The target is a hemerythrin-like domain-containing protein from an unclassified member of the Spirochaetota, and the binder is a nanobody. Proteins of this family typically fold as a bundle of helices. The site considered here lies on helices and mixes acidic side chains with aromatic, polar and a few basic ones. The chemical problem is to answer charge, ring and hydrogen-bonding group together on one firm, uneven surface. Every structure and every binding outcome below is a computed prediction, not an experimental finding.

Target sequence: MPFVEWKDELSVGVQSIDAQHKNLLGIINELHDAMQHGKGKDALFSVFEKMSQYADEHFTYEEKILTDHNYPLLAGQKAQHEEFTRKAEEFKEGFDSGRALISVSVLDFLRDWWVSHIAQSDKKYASFLEGKDVK

Starting nanobody sequence: DVQLVESGGGLVQPGGSLRLSCAASGDTSGINKMGWYRQAPGKQRELVATISSYGRIRYADSVKGRFTISRDNAKNTVYLQMNSLRPEDTAVYYCNAGGFGPDGEIEHYWGQGTLVTVSS

Computed backbone of the complex, before any changes:
Amino acid sequence: MPFVEWKDELSVGVQSIDAQHKNLLGIINELHDAMQHGKGKDALFSVFEKMSQYADEHFTYEEKILTDHNYPLLAGQKAQHEEFTRKAEEFKEGFDSGRALISVSVLDFLRDWWVSHIAQSDKKYASFLEGKDVK
Amino acid sequence: DVQLVESGGGLVQPGGSLRLSCAASGDTSGINKMGWYRQAPGKQRELVATISSYGRIRYADSVKGRFTISRDNAKNTVYLQMNSLRPEDTAVYYCNAGGFGPDGEIEHYWGQGTLVTVSS
Repeated sequence: MPFVEWKDELSVGVQSIDAQHKNLLGIINELHDAMQHGKGKDALFSVFEKMSQYADEHFTYEEKILTDHNYPLLAGQKAQHEEFTRKAEEFKEGFDSGRALISVSVLDFLRDWWVSHIAQSDKKYASFLEGKDVK
Repeated sequence: DVQLVESGGGLVQPGGSLRLSCAASGDTSGINKMGWYRQAPGKQRELVATISSYGRIRYADSVKGRFTISRDNAKNTVYLQMNSLRPEDTAVYYCNAGGFGPDGEIEHYWGQGTLVTVSS
């Protein structure tokens, strides 16, 4: 059973965004699997960096769609995206300095943050985008 | 295909300024994020700054407050104003455009690079 599982109820009804969400959950599972197989810290950092870069590109993509359609709660979406970005930078700084390792708590944070963000915040814009021909 | 053409590099004294520009041409319809990366000899390419078509901006910590990225969407051109330059800013600066491909993987387009040398 994967560490975090895609469920159809996470869909926001936008094919491109759903694909990106699935890929993000997949990278989180990749990090979990690397840890479970005892990979070294350089390999773990590489997967974490992959996740962080994918997230930034995803936020950029998502915010453009919401901006183009004048989503009224866009400021809230941006605030959550900035919160994740700051936390990811904190983890990366800790890893780079040697003060911290990628741990179970980092995995729990990634899983919990993404599932909650998609299920609650992203689902709000799903209703807003319905009928606006966003693909 | 997207072509990116950088300009504005050169030799400058510490404390000086340069302005880089990068024009995108070709099939630019899918380009949302543009920006600058740099690579010093013997180092990995690192992010400097990015800007989206709607104004999402990211800076590397090492350049915050000194560099300003801006964009002219009508011309598909991105600019990097580099102030208070330091010797450690010496690098080849690459323009980048990025977005998602049809499979949801990130695709990057790169310019040929422009050399910035900060030396007394």

Residues are numbered sequentially along each chain as shown. Each variant is compared with the parent sequence, meaning the best design so far.

The first variant joins two CDR2 mutations, S52N and R58E. In the parent sequence, binder Ser52 only grazes target Thr60, while binder Arg58 forms a salt bridge with target Glu82. Predicted affinity for S52N with R58E: a large decline from the parent sequence, which is kept. The model finds no reliable placement for this variant, so it offers no new contacts. A likely factor is that R58E sets a negative charge where a positive one had faced an acid.

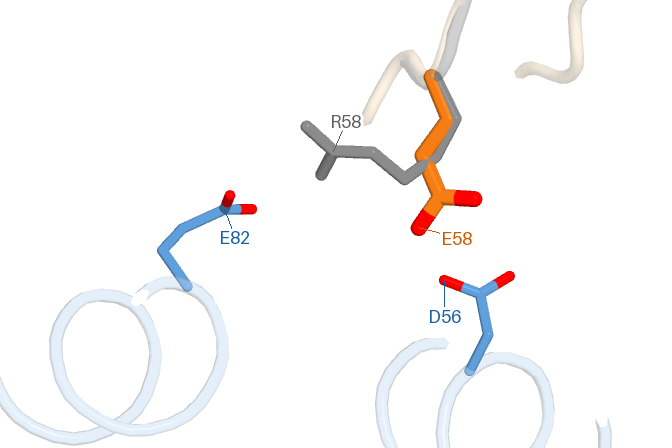
Close-up of R58E laid onto the earlier design's pose, with the old side chain gray, the new one orange, and target Asp56 and Glu82 blue. Only one of the repeated predictions is pictured each time, with dashes for its possible hydrogen bonds; a bond that most other predictions lack is treated as absent in the text.

The next variant carries R56Q and R58A. Binder Arg56, also in CDR2, bridges target Asp56, Glu63 and Glu82 and lies against Thr60; Arg58 again pairs with Glu82. With R56Q and R58A in place, the target is predicted to associate plainly less readily than with the parent sequence, which stands. Gln56 makes only slight contact with target Glu63 and Lys78, and Ala58 has no lasting contact. Nearby, binder Asn32 trades its contacts with Thr60 and Lys64 for packing on Tyr61, and Lys33 gives up its salt bridge with Glu57 for a hydrogen bond to Thr60. The probable cause is the loss of two positive charges opposite acids.

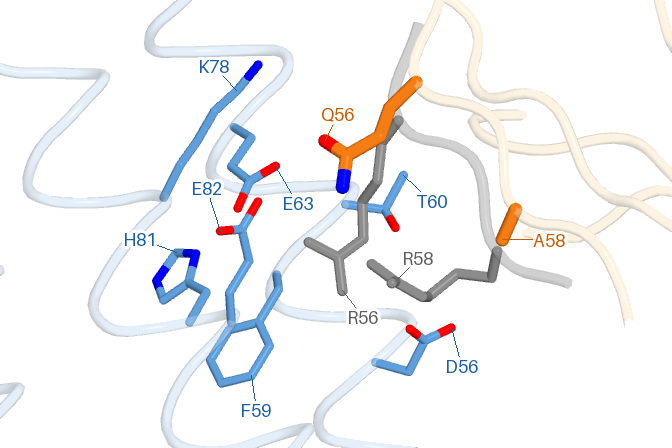
Close-up of R56Q and R58A near target Asp56, Phe59, Thr60, Glu63, Lys78, His81 and Glu82.

Attention moves to CDR3 with D103W and I106M. Binder Asp103 lightly touches target Asn23, and Ile106 packs against Tyr54 and Glu57. If the nanobody is edited this way, it is predicted to bind the target about as strongly; the parent sequence is retained. The backbone of Trp103 now hydrogen-bonds to Asn23, and Met106 reaches Gln53 as well as its earlier partners, but Arg56 loses its bridge to Glu82. Methionine is, like isoleucine, nonpolar, which may be why the exchange is tolerated.

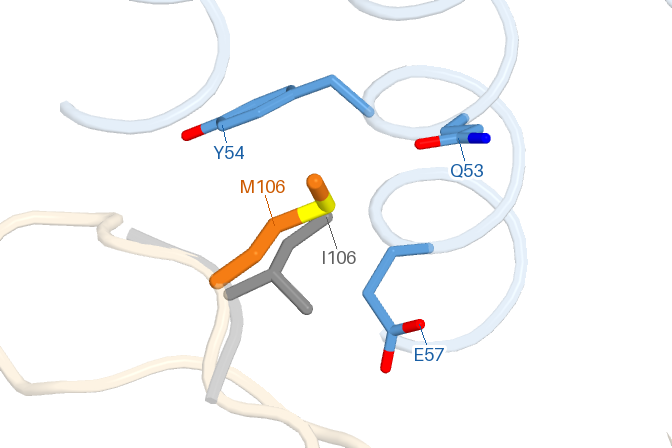
Close-up of I106M beside target Gln53, Tyr54 and Glu57.

Four mutations come together next: N32Y in CDR1, S53V and R58D in CDR2, and G104E in CDR3. Binder Asn32 hydrogen-bonds to the backbone of target Thr60 and packs on Lys64; Ser53 skims Lys64; Arg58 bridges Glu82; and the backbone of Gly104 hydrogen-bonds to Asn23 and Tyr54. Incorporating all four is predicted to reduce affinity greatly, and the parent sequence remains. No dependable pose emerges. R58D again puts an acid near an acid, a plausible contributor, though the four effects cannot be separated.

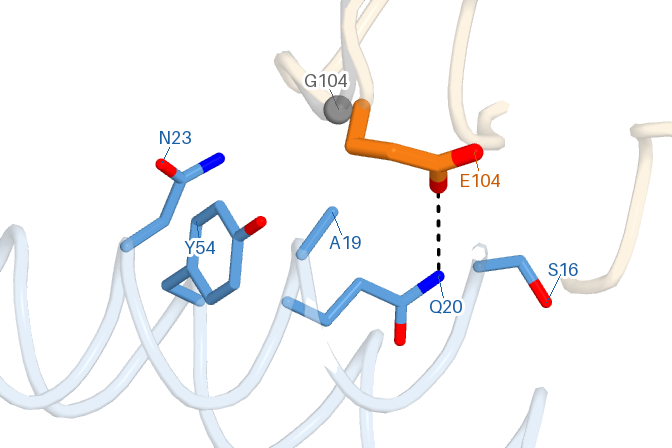
Close-up of G104E near target Ser16, Ala19, Gln20, Asn23 and Tyr54.

Another fourfold variant holds S52T, R56Y, R58Y and G104N. The residues replaced are Ser52, with its faint touch on target Thr60; Arg56 and Arg58, with their salt bridges to acids; and Gly104, with its backbone hydrogen bonds to Asn23 and Tyr54. This set, compared with the parent sequence, is predicted to reduce affinity for the target severely, so it is not adopted. The modelled position is too uncertain to read contacts from. Tyrosine can offer a ring and a hydroxyl but not arginine's positive charge, which probably matters here.

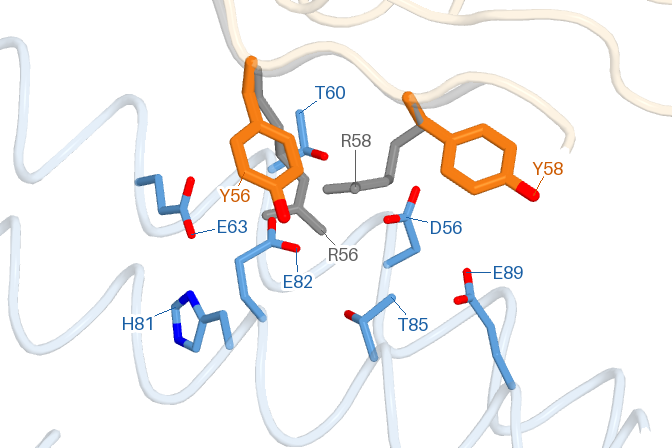
Close-up of R56Y and R58Y laid onto the earlier design's pose, with target Asp56, Thr60, Glu63, His81, Glu82, Thr85 and Glu89.

Next come K33H in CDR1 and F100H, G104N and I106R in CDR3. Binder Lys33 bridges target Asp56 and Glu57 and packs on Thr60. Phe100 nestles among Gln20, Tyr54, Glu57, His58 and Tyr61; Gly104 makes its two backbone hydrogen bonds; Ile106 covers Tyr54 and Glu57. As for this quartet, the binder ends up with far worse predicted binding, and the parent sequence persists. Again no trustworthy pose results. Histidine is smaller and more polar than phenylalanine, so weaker packing at position 100 may contribute.

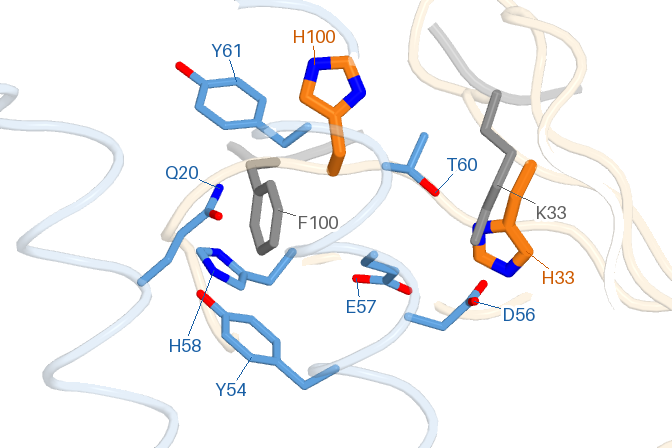
Close-up of F100H and K33H near target Gln20, Tyr54, Asp56, Glu57, His58, Thr60 and Tyr61.

A smaller CDR3 change pairs G99D with P102S. The backbone of binder Gly99 hydrogen-bonds to target Glu57, whereas Pro102 has no steady partner. Predicted affinity for G99D with P102S: an improvement over the parent sequence, so both mutations are carried forward. Yet neither Asp99 nor Ser102 makes a lasting contact, and the hydrogen bond from position 99 is gone. The contacts therefore do not explain the gain.

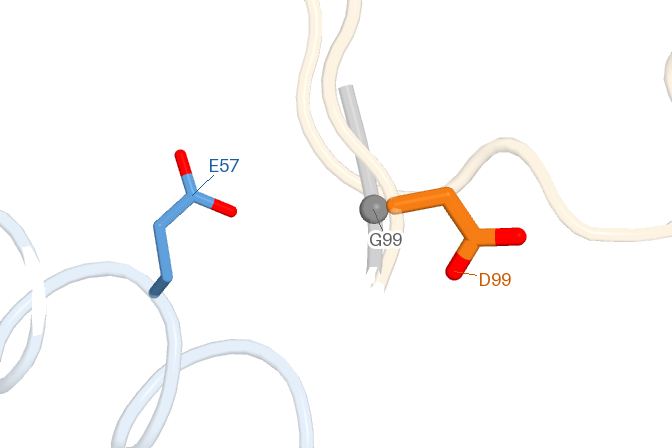
Close-up of G99D beside target Glu57.

On this new parent sequence, G98T and I106L are introduced in CDR3. Binder Gly98 just meets target Glu57, and Ile106 packs on Tyr54 and Glu57. Bound to the variant with both mutations, the target is predicted to associate more readily than with the parent sequence, and the pair is carried forward. Thr98 hydrogen-bonds to Glu57 and packs on it, while Leu106 keeps Glu57 but not Tyr54. Asn32 now hydrogen-bonds to both the backbone and the side chain of Glu57 and packs on Thr60, as Lys33 loses its bridge to Glu57. Threonine brings a hydroxyl that glycine lacks, a likely source of the added contact.

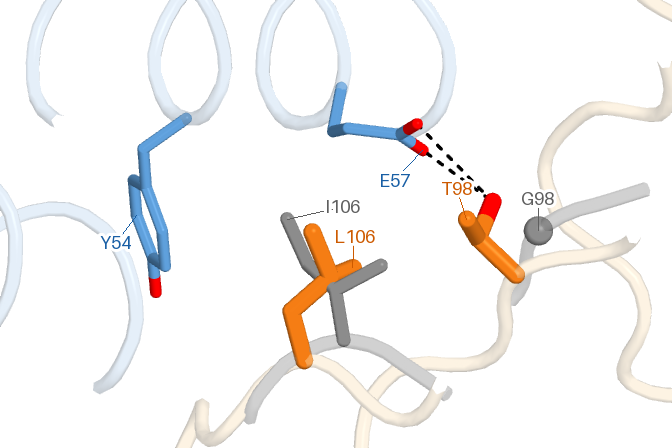
Close-up of I106L and G98T beside target Tyr54 and Glu57.

The following variant combines K33S in CDR1 with G101Y, E105R and H108N in CDR3. Binder Lys33 bridges target Asp56 and packs on Glu57 and Thr60; Glu105 brushes Asn23; Gly101 and His108 have no steady contact. If the binder takes on these four mutations, it is predicted to bind more strongly, and all four are carried forward. Ser33 hydrogen-bonds to Glu57, and Asn108 to Gln53. Tyr101 touches nothing lasting and Arg105 still only brushes Asn23. Arg56 gains a hydrogen bond to the backbone of Asp56, while Gly104 keeps its bond to Tyr54 but not to Asn23. The new polar pairings may outweigh the lost salt bridge, although no single mutation can claim the gain.

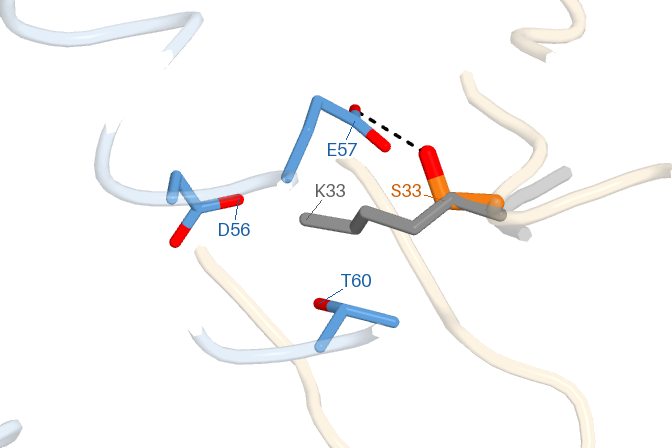
Close-up of K33S near target Asp56, Glu57 and Thr60.

CDR2 returns with Y54H and R58S. Binder Tyr54 hydrogen-bonds to the backbone of target Thr60 and to Glu63, and packs on Thr60, Glu63 and Lys64. Arg58 now packs on Asp56 and bridges Glu89. Incorporating Y54H and R58S is predicted to reduce affinity plainly; the parent sequence is unchanged. His54 retains packing on Lys64 and finds a hydrogen bond to Asp68, while Ser58 scarcely meets Asp56. Serine is short and uncharged, so it cannot replace arginine's salt bridge.

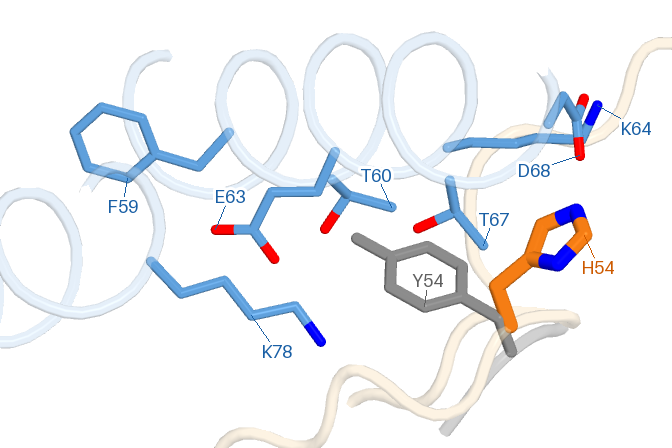
Close-up of Y54H near target Phe59, Thr60, Glu63, Lys64, Thr67, Asp68 and Lys78.

R56G and G104R follow. Binder Arg56 bridges target Asp56 and Glu63, hydrogen-bonds to the backbone of Asp56 and to Thr60, and packs on Thr60; the backbone of Gly104 hydrogen-bonds to Tyr54. This pair, compared with the parent sequence, is predicted to reduce affinity for the target drastically, and is left out. The complex has no well-defined predicted pose. Glycine supplies neither charge nor side-chain packing at position 56, which may account for part of the loss.

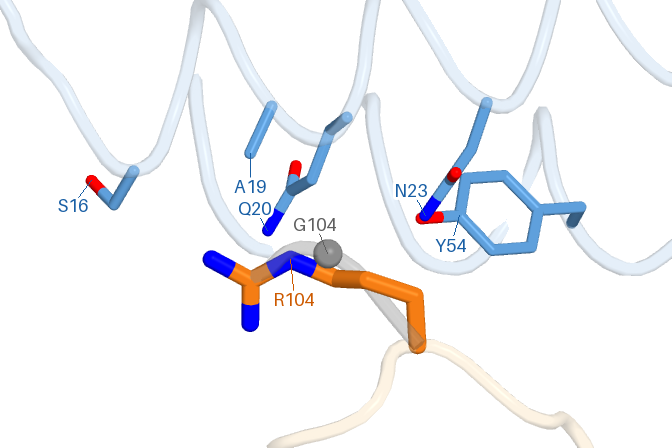
Close-up of G104R near target Ser16, Ala19, Gln20, Asn23 and Tyr54.

Two modest mutations, S33N and S53G, come next. Binder Ser33 hydrogen-bonds to target Glu57, and Ser53 grazes Lys64. As for S33N with S53G, the binder ends up with predicted binding about as good as before, and the parent sequence stays. Asn33 hydrogen-bonds to and packs on both Glu57 and Thr60, whereas Gly53 has no steady contact. Asparagine remains small and polar, which fits the lack of harm; why its extra contacts bring no gain is unclear.

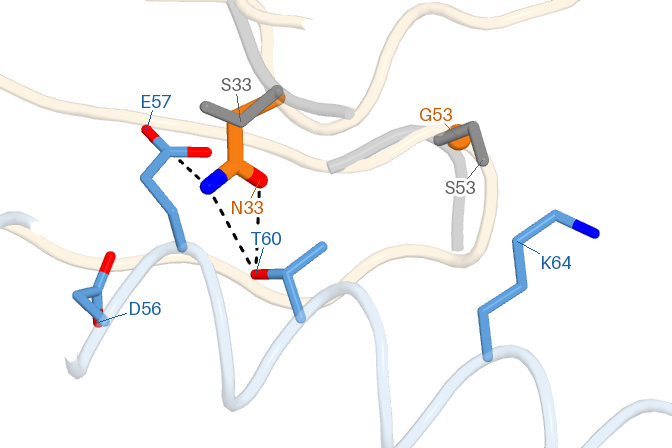
Close-up of S33N and S53G near target Asp56, Glu57, Thr60 and Lys64.

F100L and G104L then alter CDR3. Binder Phe100 packs among target Gln20, Tyr54, Glu57, His58 and Tyr61, and the backbone of Gly104 bonds to Tyr54. Predicted affinity for F100L with G104L: a large decline from the parent sequence, which is retained. Leu100 loses His58 but keeps the other four neighbors. Leu104 packs on Ala19, and its backbone bonds to Asn23 instead of Tyr54. Elsewhere, Asn32 leaves Tyr61, Thr98 loses its hydrogen bond to Glu57, and Asp103 its backbone bond to Asn23. Leucine is nonpolar but has no aromatic ring, a possible part of the cost.

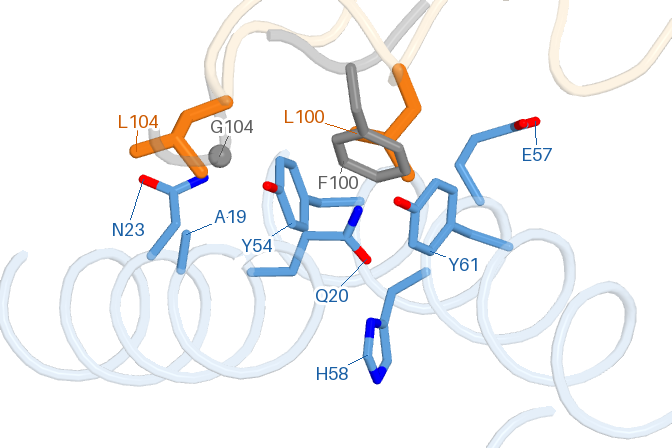
Close-up of F100L and G104L near target Ala19, Gln20, Asn23, Tyr54, Glu57, His58 and Tyr61.

Another variant unites N32H in CDR1 with R105L, L106Y and N108T in CDR3. Binder Asn32 hydrogen-bonds to the backbone and side chain of target Glu57 and packs on Thr60 and Tyr61. Arg105 brushes Asn23, Leu106 packs on Tyr54 and Glu57, and Asn108 hydrogen-bonds to Gln53. With these four mutations, the target is predicted to associate far less readily than with the parent sequence, which remains. No pose is clear enough to interpret. Histidine lacks asparagine's amide, so position 32 may lose its pairing, but the other changes are equally open to blame.

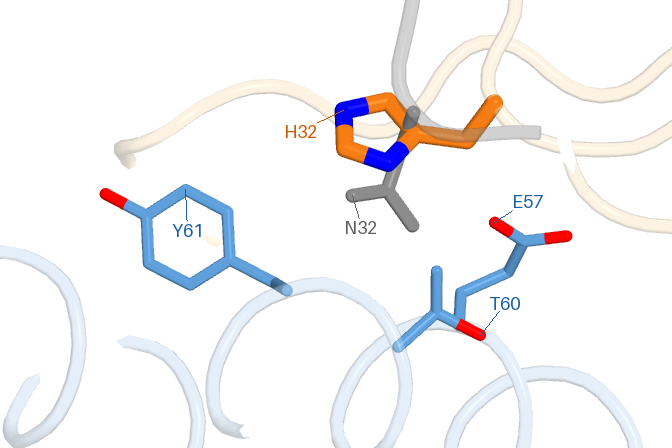
Close-up of N32H near target Glu57, Thr60 and Tyr61.

R56L and R58Q revisit the CDR2 arginines, whose partners are target Asp56, Thr60 and Glu63 for Arg56, and Asp56 and Glu89 for Arg58. If the nanobody is edited this way, it is predicted to bind much less strongly, and the parent sequence holds. Leu56 only skims Thr60 and Glu63, Gln58 only skims Asp56 and Thr85, and Asn32 no longer packs on Thr60. Both replacements are uncharged, the likeliest reason the salt bridges vanish.

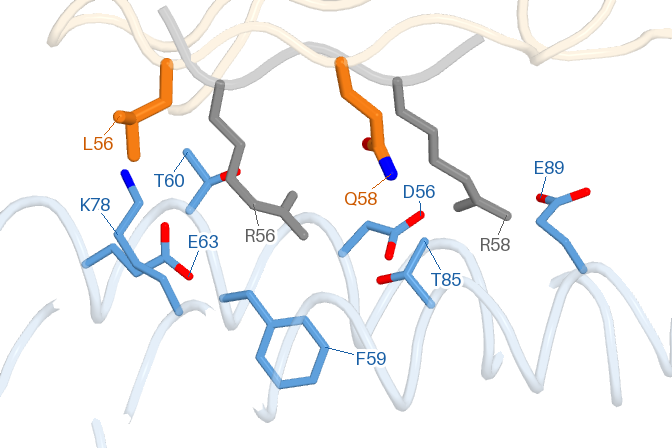
Close-up of R56L and R58Q near target Asp56, Phe59, Thr60, Glu63, Lys78, Thr85 and Glu89.

The last variant joins S33F and Y54R. Binder Ser33 hydrogen-bonds to target Glu57; Tyr54 hydrogen-bonds to Glu63 and the backbone of Thr60 while packing on Thr60, Glu63 and Lys64. Incorporating S33F and Y54R is predicted to reduce affinity greatly, so the parent sequence stands. The whole pose shifts. Phe33 packs on Gln53, Asp56 and Glu57, and Arg54 bridges Asp56 and Glu82. Arg58 now pairs with Glu49 and Ser102 packs on Tyr61, but Asn32 loses its bond to the backbone of Glu57 and its packing on Tyr61, and Arg56 its bond to the backbone of Asp56. Phenylalanine is far bulkier than serine, which may help displace the binder.

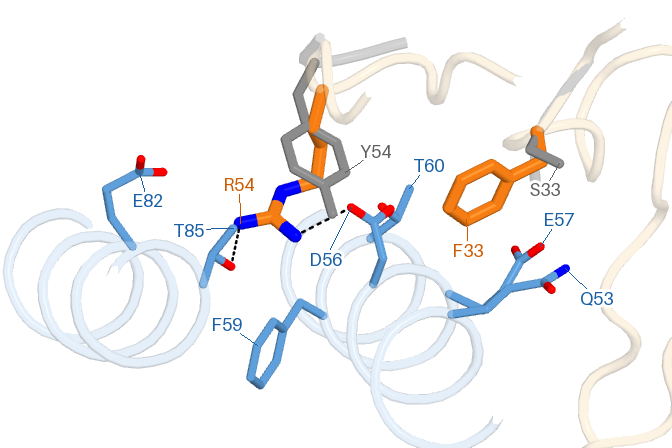
Close-up of Y54R and S33F with the old binder laid onto the new pose, near target Gln53, Asp56, Glu57, Phe59, Thr60, Glu82 and Thr85.

The overall best is therefore the parent sequence carrying G99D, P102S, G98T, I106L, K33S, G101Y, E105R and H108N. It is predicted to bind far better than the starting nanobody.

Final nanobody sequence: DVQLVESGGGLVQPGGSLRLSCAASGDTSGINSMGWYRQAPGKQRELVATISSYGRIRYADSVKGRFTISRDNAKNTVYLQMNSLRPEDTAVYYCNATDFYSDGRLENYWGQGTLVTVSS

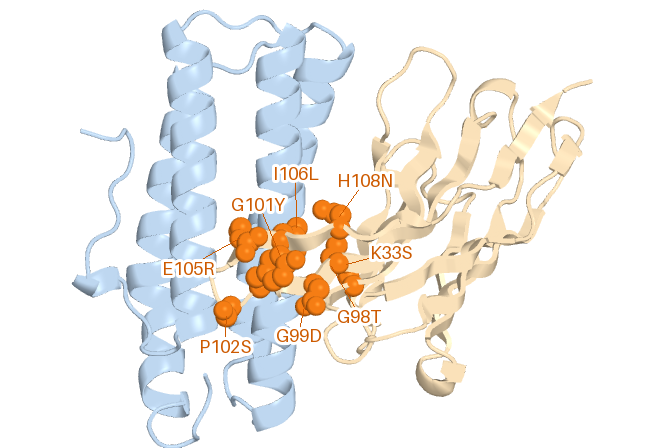
The whole final complex, target pale blue and binder pale orange, with the side chains that differ from the start as orange spheres.

For this target, the predictions favor arginine at binder positions 56 and 58, facing the acids Asp56, Glu63 and Glu89. Every replacement tried at either position, whether neutral or acidic, accompanies a decline, though always alongside another mutation. They also favor Tyr54 over histidine or arginine, and a large aromatic, Phe100, in the pocket lined by Gln20, Tyr54, Glu57, His58 and Tyr61. Around target Glu57, small polar side chains serve well: Asn32, Thr98, and serine or asparagine at position 33. Position 106 suits a nonpolar side chain, leucine or methionine as well as isoleucine, while arginine and tyrosine appear only in failing combinations. Asn108 offers a polar partner for Gln53. Gly104 is best left alone, since all its replacements fall in much weaker variants, though none is tested by itself. The benefit that comes with Asp99 and Ser102 is worth keeping but remains unexplained. Above all, the predictions advise against acids at position 58, loss of the CDR2 arginines, and bulk at position 33.